Substitutions in a minibinder against a DUF192 domain-containing protein

The target was a DUF192 domain-containing protein with the sequence: MIKATRRFAMGGLVMLALAGCAAKAPVGPNGEPLQKLAVVTTSGEHQFWVEIADEELERQRGLMFRPPLEADRGMLFQWPGEAPSEQSFWMRNTPSSLDILYIDPQGRIVSIASHATPFSEAPIPSNGAANGVLELRAGRAAEINAKPGDKVLHPYFKP

The starting minibinder had the sequence: GGALPKDGKGPIMIALDRIKAANPEKYKDLFNPEYDFADPETQALVNEMMDPVFDLAEEILAQ

Backbone model:
Amino acid sequence: MIKATRRFAMGGLVMLALAGCAAKAPVGPNGEPLQKLAVVTTSGEHQFWVEIADEELERQRGLMFRPPLEADRGMLFQWPGEAPSEQSFWMRNTPSSLDILYIDPQGRIVSIASHATPFSEAPIPSNGAANGVLELRAGRAAEINAKPGDKVLHPYFKP
Amino acid sequence: GGALPKDGKGPIMIALDRIKAANPEKYKDLFNPEYDFADPETQALVNEMMDPVFDLAEEILAQ
Repeated sequence: MIKATRRFAMGGLVMLALAGCAAKAPVGPNGEPLQKLAVVTTSGEHQFWVEIADEELERQRGLMFRPPLEADRGMLFQWPGEAPSEQSFWMRNTPSSLDILYIDPQGRIVSIASHATPFSEAPIPSNGAANGVLELRAGRAAEINAKPGDKVLHPYFKP
Repeated sequence: GGALPKDGKGPIMIALDRIKAANPEKYKDLFNPEYDFADPETQALVNEMMDPVFDLAEEILAQ
């Protein structure tokens, strides 16, 4: 253990070994690292740690059967390489109410469905072309004053 | 929530229907809205019950 510092005491390591100095991301329920995401509103820039759903089965699974989200958590649904289109989400098998934010390729919020009903199988449409969906605990969009047109910052979106 | 499947039920619900048909007593109360889904013991039970469903759903999607 002490000898590890000898390896790092080599001068060249200062910039490279500490390239991993980025704060460790918390992990999701399956041990995957969460990703940072920000929502920029008139009340400021609000930070979230998100799980990513970027494969078809992951997007359909979503937050099924999950415990309630914490205030700084969410799930970002992605369609990599696909053109934006009308999206439909539902709350099937989803025990906790959610805010559902539909997002275009530039990271602009298209629409917000607030307080989606737990367990509901009713389709919730994006009402516009989207290639991203952010799910937050119900009420979070209002708490941060998120509105259509506000920006979501994450590398997936191309402002 | 989650994205709606294009073709009705989708692979997760098809898999769940099949597994429930084979194990009706085990799965009869899985979706009781009175469960405390914040409880870690509830989460462990849900994961045990749903992991096979998601595995089968993946197989169905690959077909």

All structures and binding outcomes below were predicted by computation rather than measured.

In the first trial, the substitution G2V was predicted to disfavour interaction with the target. G2, in the binder's N-terminal loop, formed a backbone hydrogen bond with target W90. Valine kept this bond and added packing against target Q60, R61, G62, M64 and W90, but binder P5 lost its contacts with target Q60 and W90. The branched side chain may have shifted the loop. The starting design remained the parent sequence.

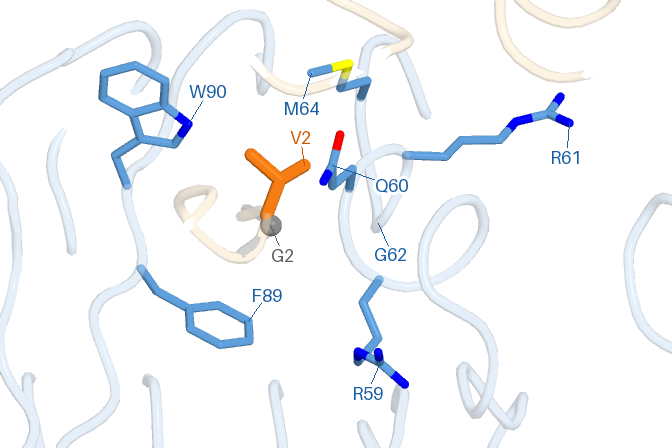
G2V, with the old side chain in gray, the new one in orange, and target residues including Q60, M64 and W90 in blue. Throughout, dashed lines are the polar contacts of just the one model drawn; the text follows the consensus of the predictions, so the two can differ.

The sequence containing I12K was modelled as binding far more loosely than the parent sequence. I12, in the binder's first helix, lay against target L57, Q60, R61 and M64. With lysine there, the binder could not be placed reliably, perhaps because a charge was costly to bury against leucine and methionine.

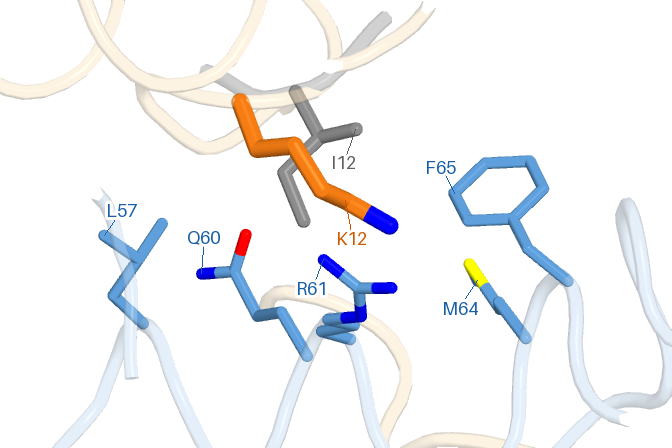
I12K beside target L57, Q60, R61 and M64.

When placed in the parent sequence, A3Y was predicted to be unfavourable to binding. Tyrosine preserved this loop position's backbone hydrogen bond to target R59 and its packing with R59 and F89, and also reached target Q60 and W79. Although a salt bridge appeared between binder D17 and target R92, binder P5 parted from target W90 and binder A38 from target P68. Accommodating the ring possibly cost more than the new contacts returned.

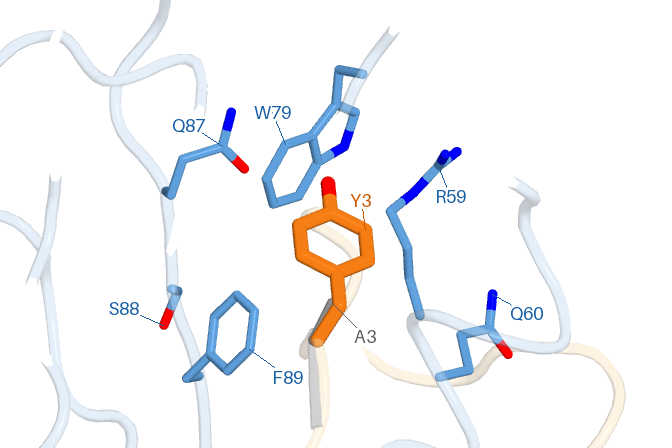
A3Y with target R59, Q60, W79 and F89.

After A3M/V46F, the modelled interface was much less stable than that of the parent sequence. Methionine, like tyrosine, extended to target Q60 and W79. In the binder's third helix, V46 had rested against target F65, which the larger phenylalanine only grazed, and binder Q43 lost its hydrogen bond to the backbone of that same residue. Either enlargement could have been responsible.

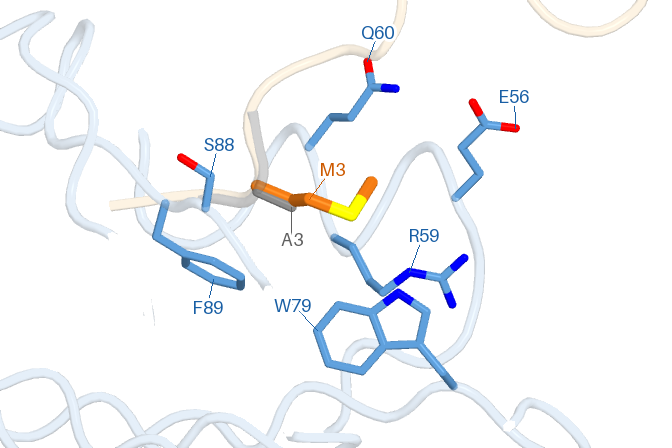
A3M with target R59, Q60, W79 and F89.

Compared with the parent sequence, P5T ranked far lower for predicted binding. P5, in the binder's N-terminal loop, had touched target Q60 and W90, whereas threonine retained only Q60. Proline restrains the backbone and often sits well against aromatic rings, and both properties may have mattered here.

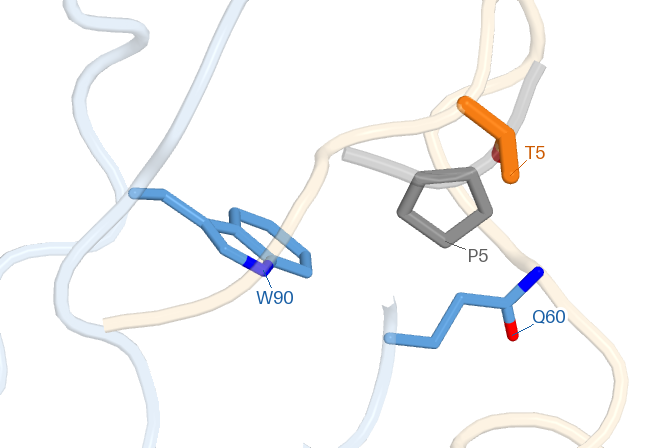
P5T beside target Q60 and W90.

Under I12V/A38L, interaction with the target was expected to be strongly disfavoured. Valine only brushed target L57 and Q60 and no longer reached R61 or M64, while leucine at loop position 38 met target P68 as alanine had. Binder F37 and Q43 also lost their contacts with target F65. This trial alone could not apportion the loss.

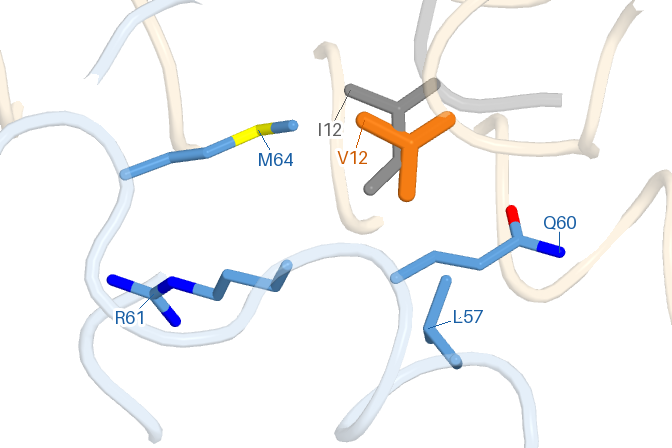
I12V with target L57, Q60, R61 and M64.

The sequence containing G10S was predicted to bind more loosely than the parent sequence. G10, in the loop before the binder's first helix, had scarcely met target Q60. Serine made fuller contact with that residue, but binder P5 lost its own, and binder L61 left target E56. Glycine may have allowed a backbone shape less accessible to serine.

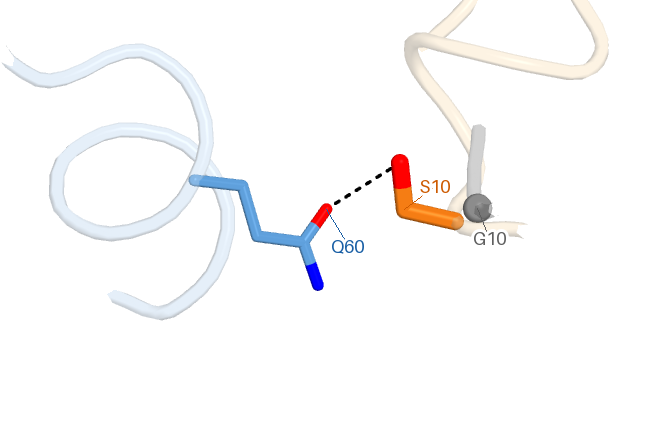
G10S beside target Q60.

Placed alone in the parent sequence, I12V appeared highly unfavourable to predicted binding. Valine again made only marginal contact with target L57 and Q60 and none with R61 or M64. Since it is just one methylene group shorter than isoleucine, the site seemed to require reach as well as hydrophobicity. This substitution was enough to account for the earlier I12V/A38L result.

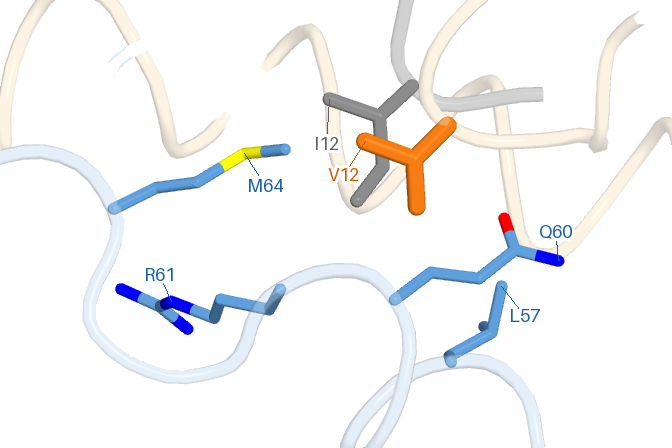
I12V among target L57, Q60, R61 and M64.

The interface after P33I/E58I was computed to be less stable than that of the parent sequence. Binder position 33, in a loop, still touched target F119, and position 58, in the third helix, still touched target L57. The contacts therefore did not explain the decline.

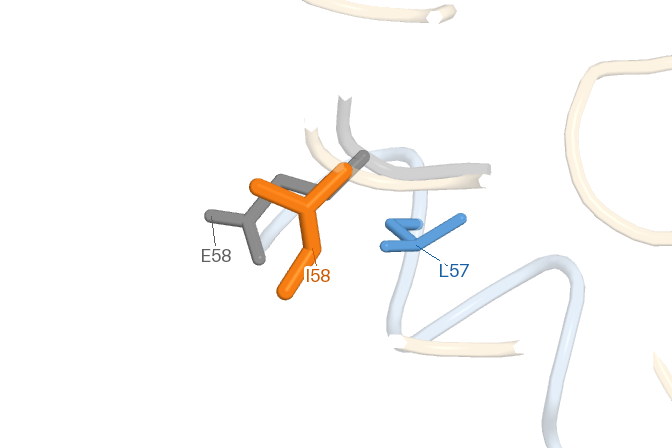
E58I beside target L57.

Benchmarked against the parent sequence, G1R/F54H ranked higher for predicted binding. Binder G1 had formed backbone hydrogen bonds with target L63 and E135. Arginine bonded instead to target R59, W90 and T94, and lay against R59, Q60, G62, F77 and E135, while binder A3 lost its hold on target R59. In the third helix, binder F54 had leaned on target R61, but histidine found no lasting partner. The first helix gained a backbone hydrogen bond from I12 to target Q60, with M13 now against target W90 and L16 against target F65. Neither substitution could yet be credited, and both were carried into the new parent sequence.

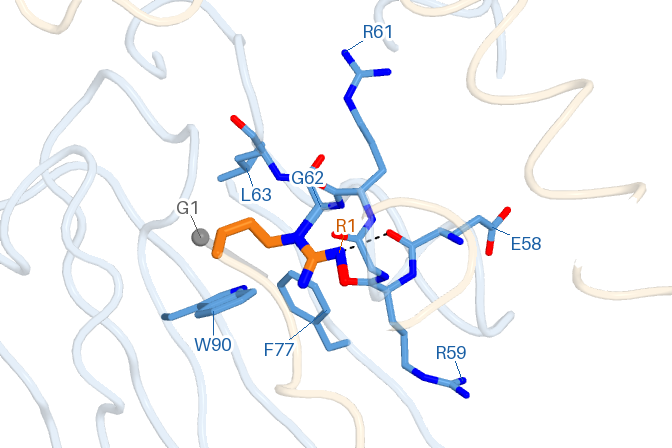
G1R with target R59, Q60, G62, F77 and W90.

Under Q43M/L61I, the predicted interaction was strongly disfavoured relative to this new parent sequence. Both positions lay in the binder's third helix. Methionine kept the contact with target P67 but lacked the amide needed to reproduce glutamine's hydrogen bond to the backbone of target F65. Isoleucine met target L57 as leucine had. The missing bond was a plausible cause, though it was not tested separately.

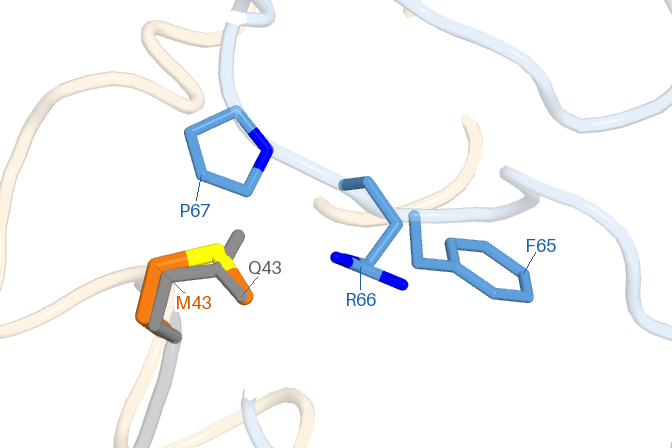
Q43M with target F65, R66 and P67.

The sequence containing R1F/L30A was modelled as binding far more loosely. Phenylalanine at the binder's N-terminus lay against target Q60 and W90, with a backbone hydrogen bond to target E135 replacing the bonds arginine had made. In the second helix, shortening binder L30 to alanine removed a hydrophobic contact with target F65. Either change might have contributed.

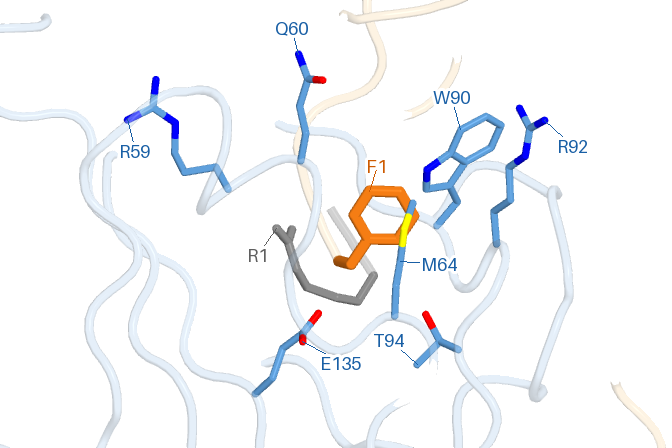
R1F with target Q60, W90 and E135.

When introduced into the parent sequence, L4R seemed largely inconsequential for predicted binding. Arginine gave up this loop position's backbone hydrogen bond and packing with target S88, but stayed against target W90 and P123. Its aliphatic stem may have partly stood in for leucine. The substitution was not retained.

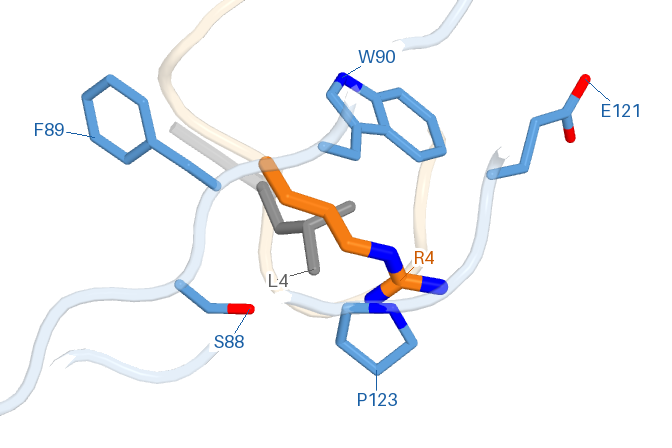
L4R with target S88, W90 and P123.

After R1F alone, the modelled interface was about as stable as before. Phenylalanine kept the backbone hydrogen bond to target W90 and rested against target G62, F77 and W90, suggesting that arginine's other bonds brought little net benefit. The result implicated L30A in the earlier large loss, although the phenylalanine sat differently in the two models. The parent sequence was unchanged.

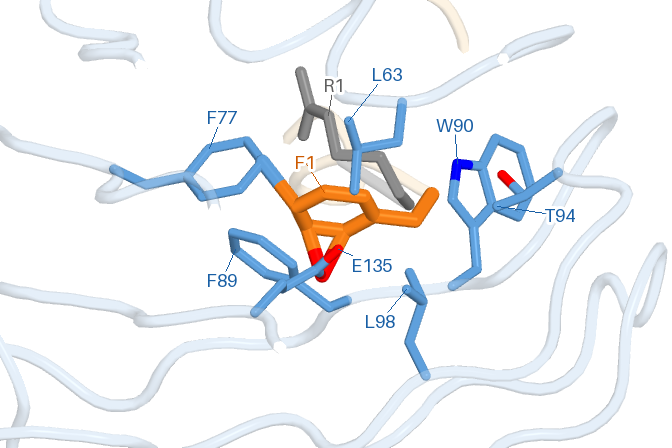
R1F with target L63, F77, W90 and E135.

Set against the parent sequence, F37L/M49K ranked far lower for predicted binding. Binder F37, in a loop, had contacted target F65, P95 and F119, and binder M49, in the third helix, had also met target F65. No dependable binding arrangement emerged for the variant. Removing an aromatic ring, adding a charge, or both may have disrupted this hydrophobic cluster.

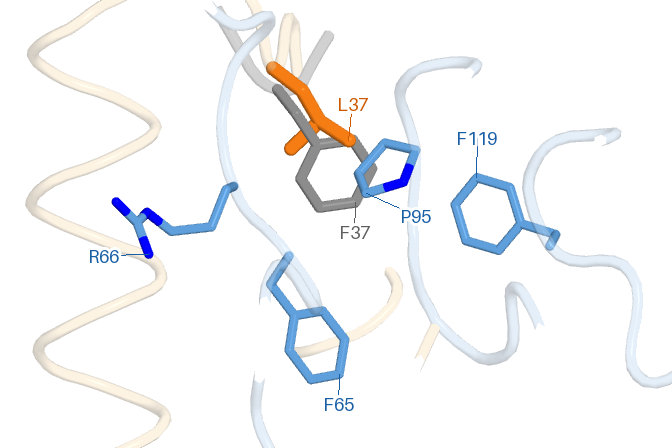
F37L laid onto the earlier design's pose, with target F65, P95 and F119.

Under L4E/A57G, interaction with the target was predicted to be essentially unaffected. Glutamate only skimmed target S88, giving up leucine's backbone bond to it and the contacts with target W90 and P123. Glycine in the third helix retained little of alanine's contact with target L57. Binder R1 gained contacts with target W90 and E135, which may have compensated. Neither original side chain seemed essential in this parent sequence, which was kept.

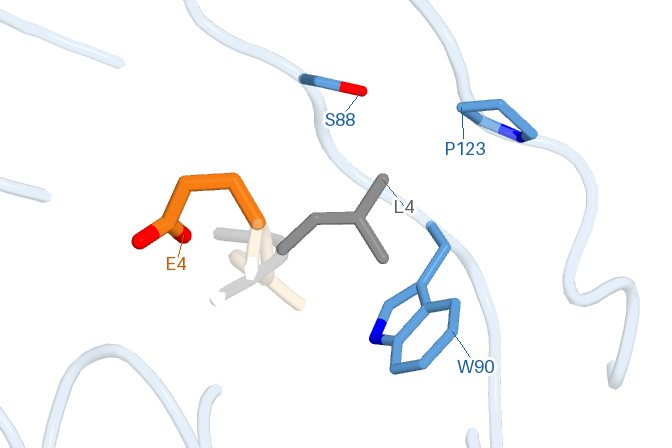
L4E with target S88, W90 and P123.

The sequence containing I12L/M49R was expected to bind more loosely. Leucine kept the backbone hydrogen bond to target Q60 but exchanged contact with target L57 for R61. Arginine lost methionine's contact with target F65, from which binder L16 also withdrew, and binder K20 came near the similarly charged target R92. Poorer hydrophobic packing and repulsion could both have contributed, but the two substitutions were not separated.

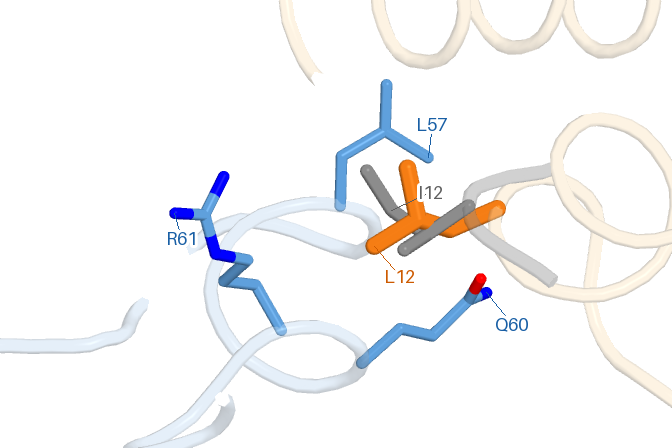
I12L with target L57, Q60 and R61.

Placed in the parent sequence, R1L/G2W appeared to make little difference to computed binding. Leucine lay against target Q60, R61, M64, W90 and R92, while tryptophan reached target R59, W79 and F89 and lost glycine's backbone bond to W90. Binder A3 took over from L4 in bonding to target S88 and touching target W90. The loop had apparently slipped by one residue to accommodate the new side chains. The pair was not carried forward.

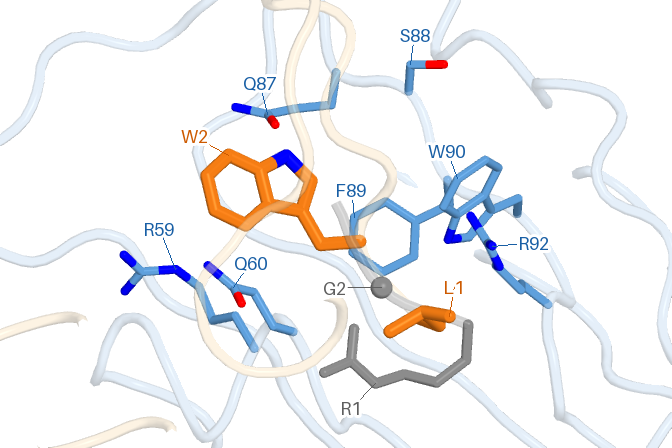
R1L/G2W with target R59, Q60, F89, W90 and R92.

The interface after R1G was predicted to be more stable than that of the parent sequence. Glycine gave up arginine's extensive contacts and restored the backbone hydrogen bonds to target L63 and E135. Binder A3 regained its backbone bond and packing with target R59, and binder P5 settled against target W90. Without a side chain at position 1, the loop probably fitted the target better. This reversion was retained.

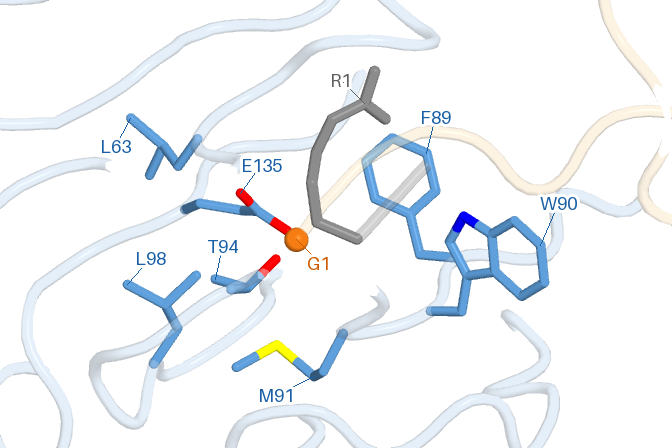
R1G with target L63, W90 and E135.

That variant was the best design overall, with the sequence: GGALPKDGKGPIMIALDRIKAANPEKYKDLFNPEYDFADPETQALVNEMMDPVHDLAEEILAQ

It ranked far above the starting design for predicted binding, yet differed from it only by F54H, which isolated that substitution as the source of the gain. Binder H54 had no persistent contact with the target, so its own contacts offered no explanation. Removing the phenylalanine from target R61 may have let the helices settle differently. Consistent with this, the final model added contacts from binder P11 to target L57 and from binder L16 and M49 to target F65, along with a salt bridge between binder D17 and target R92.

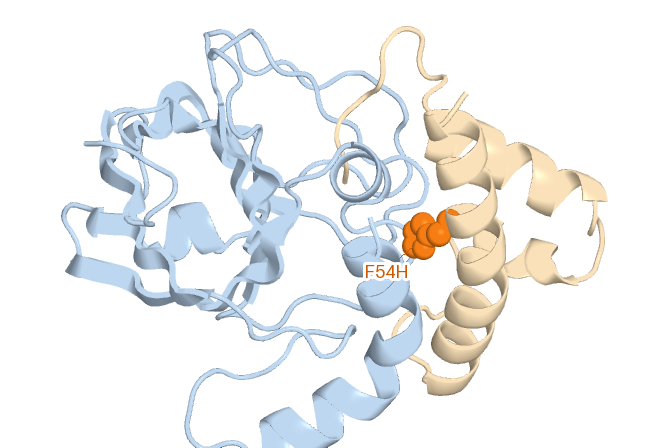
The final complex, with the target in pale blue, the binder in pale orange, and the side chain that differs from the start, H54, as orange spheres.

Taken together, the predictions favoured an N-terminal loop that bonded through its backbone to target R59, L63, W90 and E135, with glycine at binder positions 1, 2 and 10, alanine at 3 and proline at 5. Larger side chains at the first three positions often added contacts without improving predicted binding. Position 4 tolerated either charge, at least while arginine occupied position 1. Against target L57 and Q60, the models preferred isoleucine at binder position 12 and strongly disfavoured both the shorter valine and the charged lysine.

Around target F65, the predictions favoured a hydrophobic cluster including binder L30, F37, V46 and M49, with glutamine at position 43 to bond to the target backbone. Variants that shrank, enlarged or charged members of this cluster, or removed that amide, all fared worse, although each carried a second substitution. At binder position 54, the models favoured histidine over phenylalanine, even at the cost of a direct contact with the target.